Design review of a nanobody against a bacterial DUF3795 domain-containing protein

The starting design is a nanobody (VHH) that sets all three CDRs against a mostly loop-built surface of a bacterial DUF3795 domain-containing protein. All structures and binding effects described here are computed, and none has been measured.

Target sequence: MICEVIKIGMDCPFMSKKGCGYNGGKCYPVIERCKGCERVKVFPAGEFCIACPDPDSKWAGRDCNLATHIVKEKSKEPVKEMNPLKASKRKAAGKH

Starting design: QVQLVESGGGLVQPGGSLRLSCAASGFTFRFSLMTWVRQAPGKGPEWIADILDGVPNERDDSTKGRFTISRDNAKNTLYLQMTSLKPEDTALYYCTAELFNEETGDFELKYRGPGTQVTVSS

Predicted complex (target, then binder):
């Protein structure tokens, strides 16, 4: 639903007809490591990440996986297409 | 199952326009973070723009003002309107979807489509 608390105007999965379901309605603002990220937006209450409610947690022990402003190792995982990828696999028990 | 299917690519003359579409299924589209990415031969991927909750972000200076990202949540479709196309815009264009993970409260799953080729040449 559209947020009416911190990220006013955004459709947020935590917002419901009963109010915001996250942390008593208190998203956390961005931290210094978020500077330069395109997901940072200005709201009446300050600067917040539009992708996550707790930016500090995204940098704990690693770089934020959603950051747009840092050099990251690119994902090599296959992308799902119209036809699922088919693994041409031998049985785990081997042949014979 | 998640599916992303791009369309609208093709051969176009310099100065021309194209509108790319990315049809999505198998997830809650309106909460997804959608991104247009392009990759030219011999180059790494370039993130053109993303859109979350109807709020676009232009990520690439070389396409700024010429390419516009939008989405229609009722049709589960992402768009890229391209104008003033140049030969250097020639690339494979694909969409990505980052899905919301309710356990972490974050966007953690990433899928991408097979792409649609855009070729700008005389």
């Amino acid at each position: 639903m559209i947020c009416e608390v911190i990220k006013i105007g955004m459709d947020c999965p935590f917002m419901s007809k009963k109010g915001c379901g996250y942390n008593g309605g208190k998203c956390y603002p961005v931290i210094e490591r978020c500077k330069g990220c395109e997901r940072v937006k200005v709201f009446p209450a300050g600067e917040f990440c539009i992708a996550c409610p707790d930016p500090d947690s995204k940098w704990a022990g690693r770089d934020c996986n959603l950051a747009t402003h840092i050099v990251k190792e690119k994902s090599k995982e296959p992308v799902k297409e119209m036809n699922p990828l088919k693994a041409s696999k031998r049985k785990a028990a081997g042949k014979h | 199952q998640v599916q992303l299917v791009e369309s609208g690519g093709g051969l176009v003359q310099p100065g021309g326009s194209l509108r790319l579409s990315c049809a999505a299924s198998g997830f809650t589209f309106r909460f997804s973070l959608m991104t247009w990415v392009r990759q030219a031969p011999g180059k790494g991927p370039e993130w053109i723009a993303d859109i979350l909750d109807g709020v676009p972000n232009e990520r690439d200076d070389s396409t700024k003002g010429r390419f516009t990202i939008s989405r229609d949540n009722a049709k589960n479709t992402l768009y890229l309107q391209m104008t003033s196309l140049k030969p250097e815009d020639t690339a494979l264009y694909y969409c990505t979807a980052e899905l919301f993970n309710e356990e972490t409260g974050d966007f953690e799953l990433k899928y991408r489509g097979p792409g649609t080729q855009v070729t700008v040449s005389s």

Numbering is sequential along each chain and follows no antibody scheme. In CDR1, R30 forms a salt bridge with target D11, and F31 lies across target D11, C12 and P13. In CDR2, L52 rests on target I50 and A51, while D50 and R59 face target E38 and R39, each pairing with the opposite charge and sitting near its own kind. In CDR3, F100 covers target P13 and F14, F107 covers target A51 and L66, and D106 pairs with target K58. Binder Y111 and R112 reach target K80 and V79, respectively.

1. K110Y replaces a CDR3 lysine that has no consistent contact with the target. The predicted interface is likely worse than that of the starting design. The variant cannot be placed reliably on the target, so contacts offer no explanation. K110 stays.

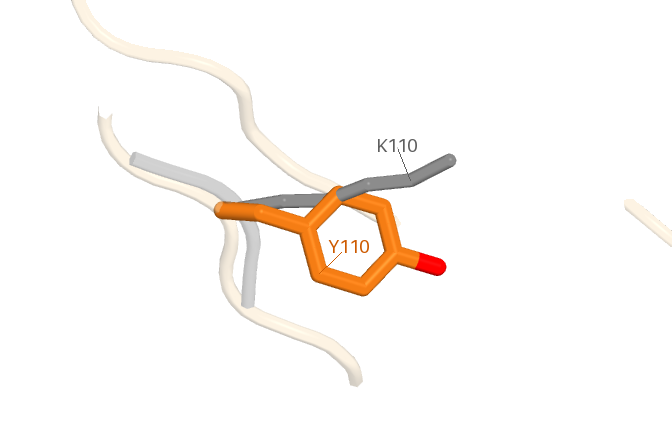
K110Y laid onto the earlier design's pose, old side chain gray and new one orange, with no target residue (blue in the close-ups) near enough to draw. Dashes in these pictures mark polar contacts in a single prediction; the text goes by what most predictions agree on, which may be fewer bonds.

2. G105Y puts a ring on a CDR3 glycine that only grazes target F14 and P53. Against the best design so far, predicted binding is about equivalent. Y105 settles against target F14, Y22 and P53, and binder V55 reaches target I50, but the shifted binder gives up packing against target K58 and K80. These changes may cancel, and G105 stays.

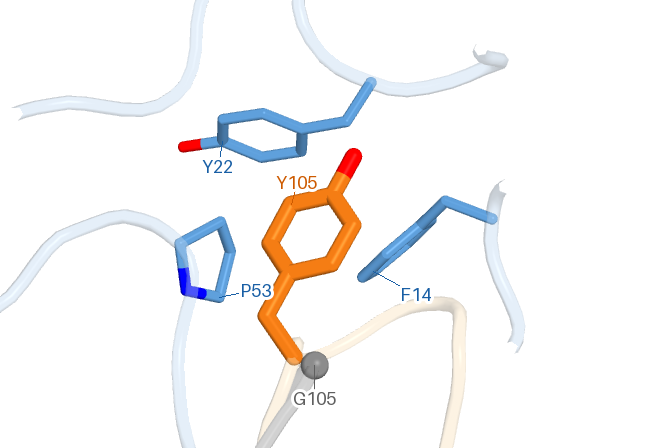
G105Y with target F14, Y22 and P53.

3. F31Y adds a hydroxyl to the CDR1 ring lying on target D11, C12 and P13. It leaves the nanobody predicted to bind about equally well. Y31 keeps that packing and hydrogen bonds to target D11 and the M1 backbone. As the pose moves, binder L33 meets target L66 and binder V55 meets target I50, while binder Y111 leaves target K80. The exchange brings no clear net benefit, and the mutation is not carried forward here.

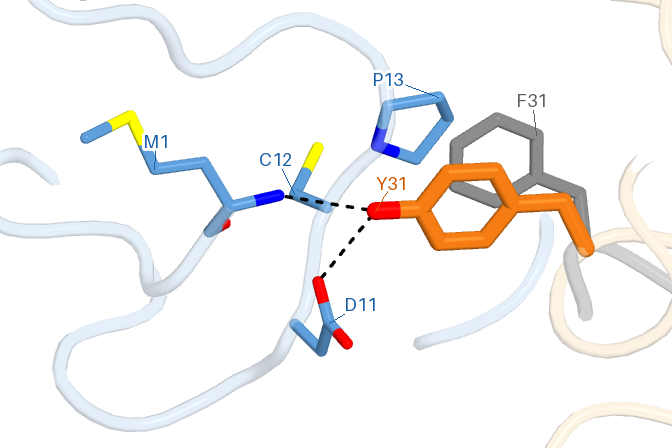
F31Y with target M1, D11, C12 and P13.

4. D53Y changes a CDR2 aspartate that touches target M10 and D11, hydrogen bonding to the D11 backbone while sitting near its negative charge. In short, the prediction is likely better binding. Y53 and binder V55 now both lean on target I50, though binder Y111 loses target K80 in the shift. Relief of charge repulsion and added hydrophobic contact are plausible reasons. D53Y is carried forward.

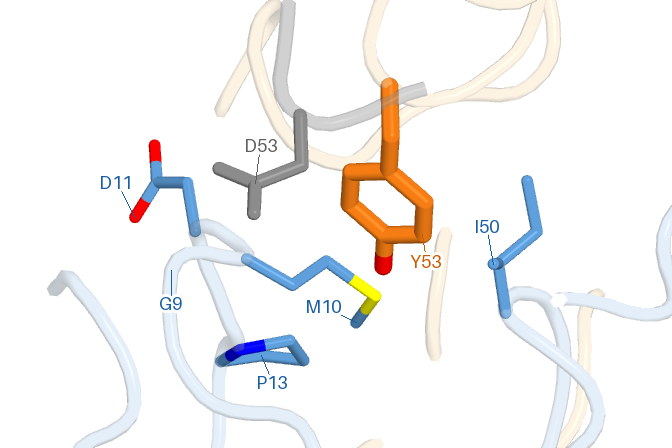
D53Y with target G9, M10, D11, P13 and I50.

5. D50W replaces the CDR2 aspartate that forms a salt bridge with target R39. The modelled interface is likely worse than that of the best design so far. W50 lies against target E38, R39 and I50, and binder L33 reaches target R39, but binder F31, Y53 and N57 lose target D11, I50 and T68, respectively. The bulky ring probably displaces its neighbours as well as costing a charge pair. D50 stays.

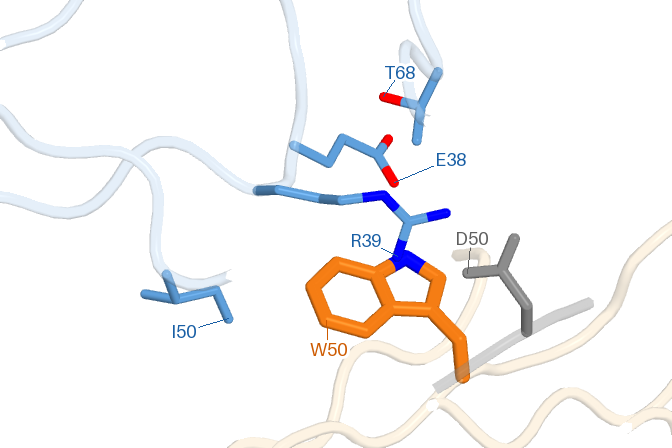
D50W with target E38, R39, I50 and T68.

6. L33E puts an acid in place of a CDR1 leucine that lightly brushes target R39 and L66. Compared with the best design so far, predicted binding is far weaker. No dependable pose emerges, so any reason is tentative. A carboxylate here may be partly buried without a well-placed partner, despite the nearby target arginine. L33 stays.

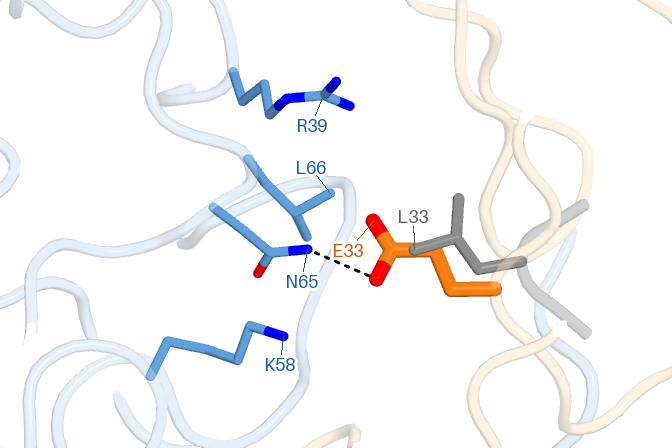
L33E with target R39, K58, N65 and L66.

7. F100A removes the CDR3 ring that covers target P13 and F14. It leaves a nanobody expected to bind about as well as before. The pose adjusts, and A100 makes no lasting contact with the target. This suggests that the ring contributes less than its position implies. With no gain from the mutation, F100 stays.

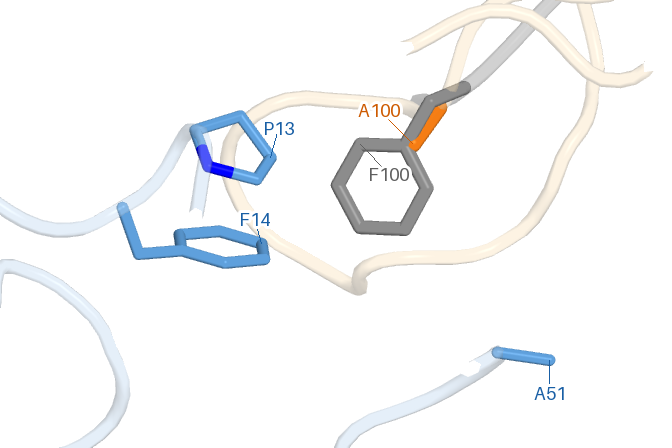
F100A with target P13, F14 and A51.

8. P56D replaces a CDR2 proline in marginal contact with target E38. The short version is much worse predicted binding, and the variant has no trustworthy placement on the target. An acid near target E38 may be repelled, or the proline may be needed to hold CDR2 in shape; this variant cannot separate the two. P56 stays.

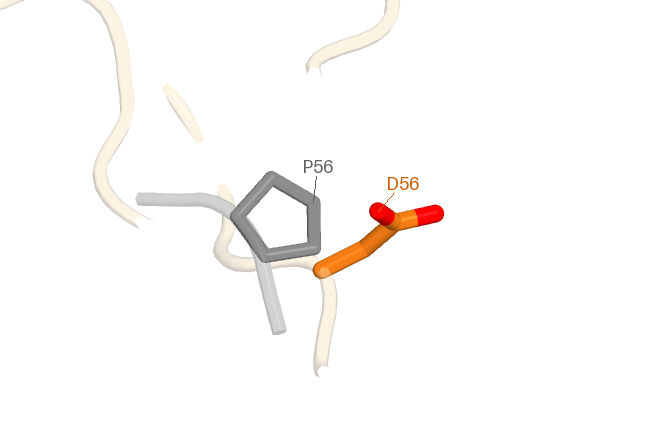
P56D, with no target residue near enough to draw.

9. F100Y adds a hydroxyl to the CDR3 ring on target P13 and F14. The computed interface is likely on a par with that of the best design so far. Y100 keeps both partners. In the shifted pose, binder D50 pairs with target K72, binder V55 meets target E38, and target A51 passes from binder F107 to Y53. Taken with the alanine result, this position appears tolerant. F100 stays.

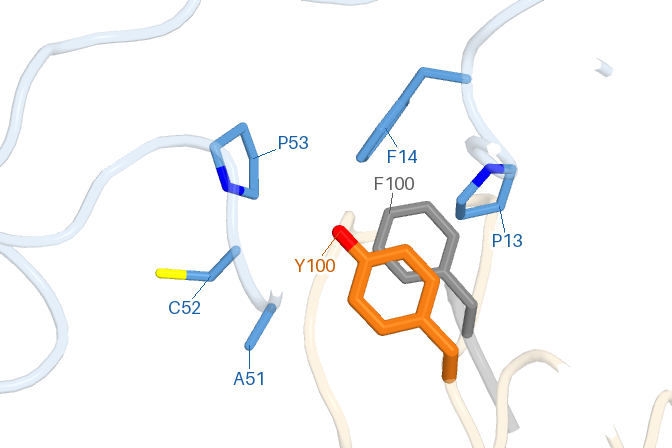
F100Y with target P13, F14, A51, C52 and P53.

10. D106M exchanges the CDR3 aspartate paired with target K58 for an uncharged, flexible side chain. Relative to the best design so far, binding is predicted to be weaker. M106 only skims target K58 and R62. The binder moves, bringing its V55 onto target E38 and R39 and taking its F107 off target A51. The new contacts apparently fail to repay the lost salt bridge and packing. D106 stays.

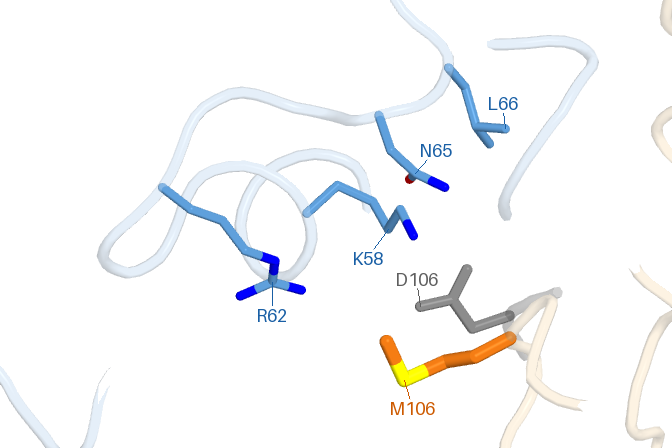
D106M with target K58, R62, N65 and L66.

11. K110E reverses the charge of a CDR3 lysine that, in the best design so far, rests against target V79. It leaves predicted binding about where it was. The pose shifts, and E110 holds no steady partner. A positive charge therefore seems unnecessary here, which makes charge loss a poor explanation for the earlier tyrosine result. K110 stays.

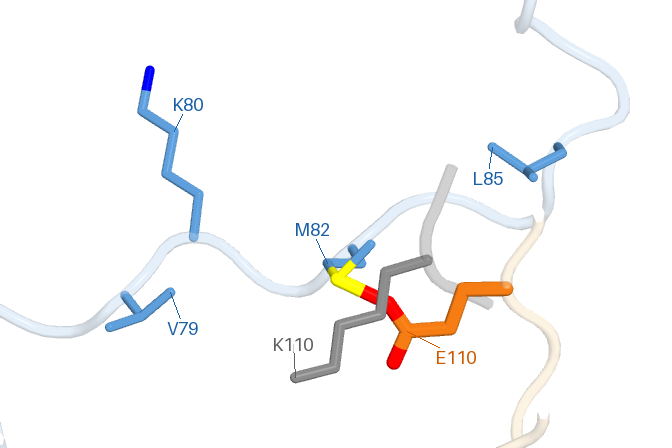
K110E with target V79, K80, M82 and L85.

12. N57I replaces a polar CDR2 residue, currently touching target T68, with a branched hydrophobic one. The predicted interface is likely better than that of the best design so far. I57 keeps target T68 and adds E38 and R39, probably using the nonpolar stretches of those charged side chains. The accompanying shift brings binder Y53 onto target D11, but also puts binder R59 near target R39. The broader packing seems to outweigh that repulsion. N57I is carried forward with D53Y.

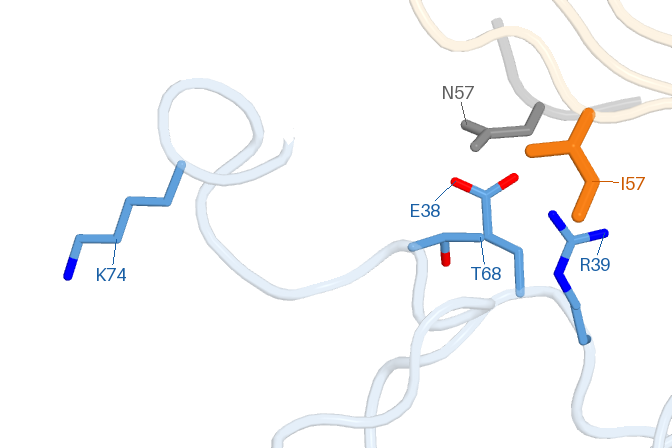
N57I with target E38, R39, T68 and K74.

13. F31Y is now made alongside Y53 and I57, with the CDR1 phenylalanine still lying on target D11, C12 and P13. It leaves the nanobody a stronger predicted binder. Y31 retains the packing and hydrogen bonds to the backbone of target M1 as the pose shifts. That bond also appears in the neutral result of variant 3, so it cannot be the whole explanation; the altered CDR2 may position the ring more favorably. F31Y is carried forward.

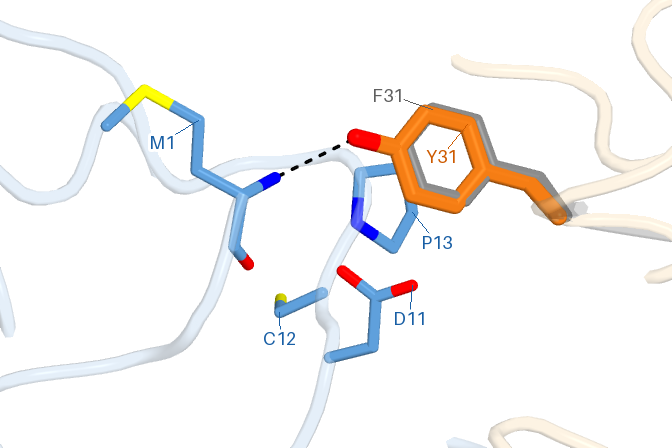
F31Y with target M1, D11, C12 and P13.

14. F107Y adds a hydroxyl to the CDR3 ring seated on target A51 and L66. Against the best design so far, modelled binding is weaker. Y107 keeps both partners, while binder K110 loses target V79. A polar tip may be costly on this nonpolar patch, where it gains no hydrogen bond to the target. F107 stays.

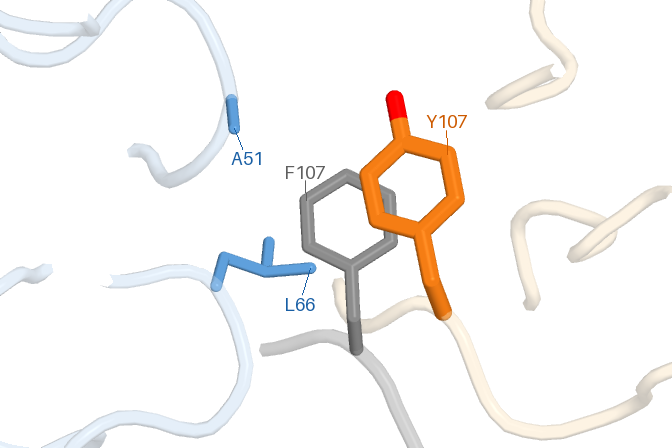
F107Y with target A51 and L66.

15. F107I swaps the same ring on target A51 and L66 for a smaller, branched side chain. It leaves the nanobody a weaker binder in the prediction. I107 keeps target L66 and makes a backbone hydrogen bond with target N65, but no longer reaches target A51. With the shift, binder L33 gains target R39 and binder R112 loses target V79. Together, the variants at this position suggest a need for both reach and a nonpolar surface. F107 stays.

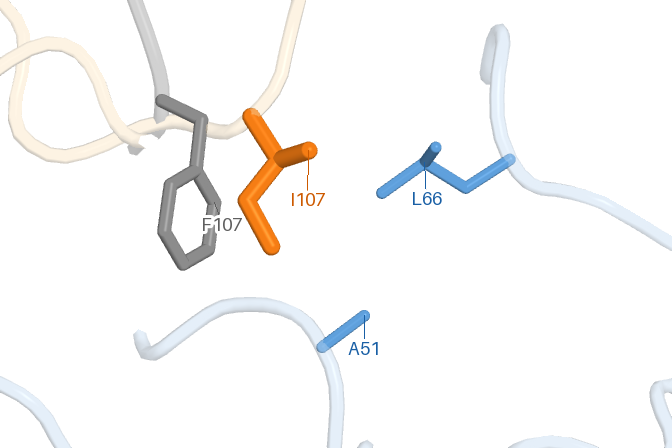
F107I with target A51 and L66.

16. R30W replaces the CDR1 arginine that lies against target D11 and forms a salt bridge with it. In brief, expected binding is far worse. W30 still touches target D11, but the charge pair is gone and the pose moves. Binder Y31 loses target D11 and C12, and binder Y53 loses target I50. The arginine probably anchors this side of the interface, and tryptophan's bulk may add to the disruption. R30 stays.

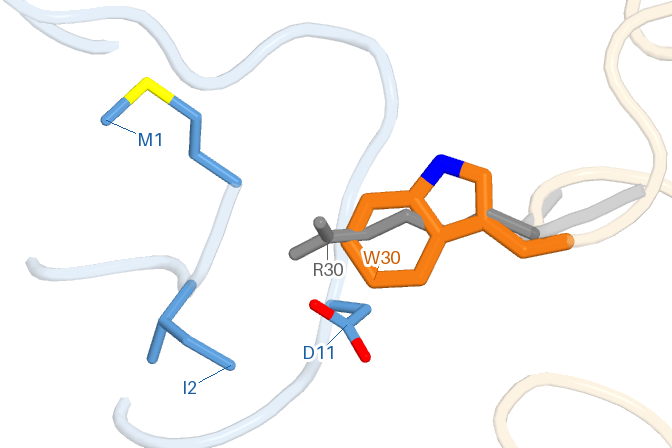
R30W with target M1, I2 and D11.

17. Y53F removes the hydroxyl from the CDR2 ring that now touches target D11, P13 and I50. The computed interface is likely worse than that of the best design so far. F53 keeps the same partners, but the pose shifts and binder F107 loses target A51. The hydroxyl has no identified hydrogen bond, so local contacts do not explain the result; it may help set the ring's orientation. Y53 stays.

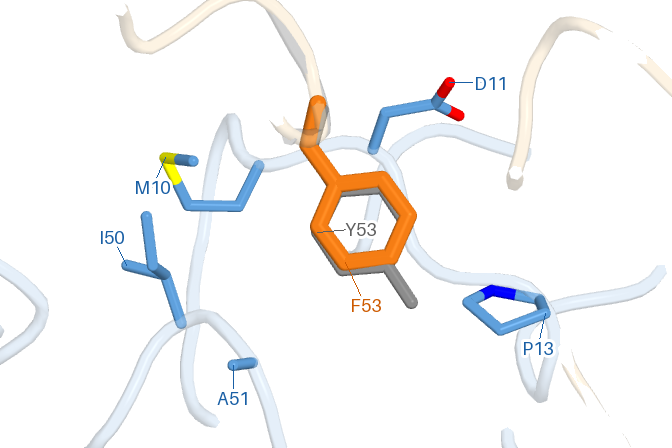
Y53F with target M10, D11, P13, I50 and A51.

18. R30H puts a shorter, mostly neutral side chain in place of the CDR1 arginine paired with target D11. Compared with the best design so far, predicted binding is weaker. H30 touches target D11 without a salt bridge, and binder Y31 loses its contact with that residue. As with tryptophan, the likely cause is the loss of arginine's charge and reach. R30 stays.

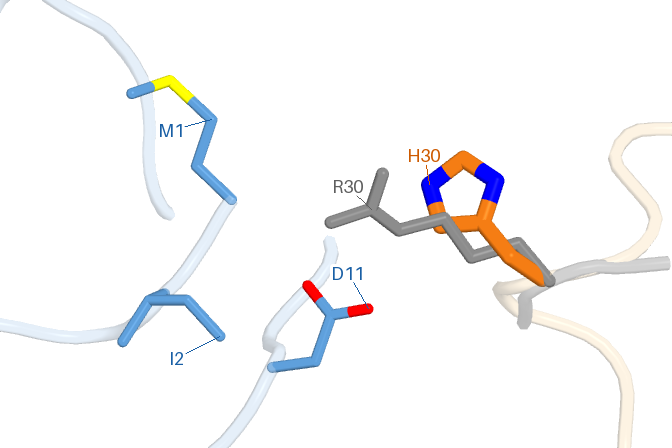
R30H with target M1, I2 and D11.

The best design overall is variant 13, which combines F31Y, D53Y and N57I. It is predicted to bind far better than the starting design, and confidence in its modelled interface is moderate.

Final design: QVQLVESGGGLVQPGGSLRLSCAASGFTFRYSLMTWVRQAPGKGPEWIADILYGVPIERDDSTKGRFTISRDNAKNTLYLQMTSLKPEDTALYYCTAELFNEETGDFELKYRGPGTQVTVSS

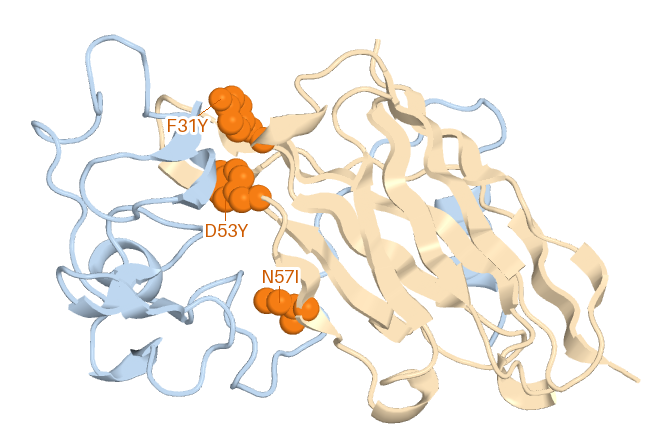
The whole final complex, target pale blue and binder pale orange, with the side chains that differ from the start as orange spheres.

The predictions favor a binder that matches this target's charges and packs closely between them. Binder R30, D50 and D106 pair with target D11, R39 and K58, respectively, and every tested replacement weakens predicted binding. Position 53 favors tyrosine over aspartate or phenylalanine, spanning target D11, P13 and I50. Position 57 favors hydrophobic isoleucine against target E38, R39 and T68. With those in place, position 31 favors a tyrosine that reaches the backbone of target M1. Position 107 does best with phenylalanine's nonpolar ring across target A51 and L66.

Binder position 100 accepts alanine or tyrosine, 105 accepts tyrosine and 110 accepts glutamate, all without predicted gain. The predictions argue against acids at binder positions 33, 53 and 56, tryptophan at 30 or 50, and tyrosine at 110. They also favor keeping binder L33 and P56, however little these residues touch the target.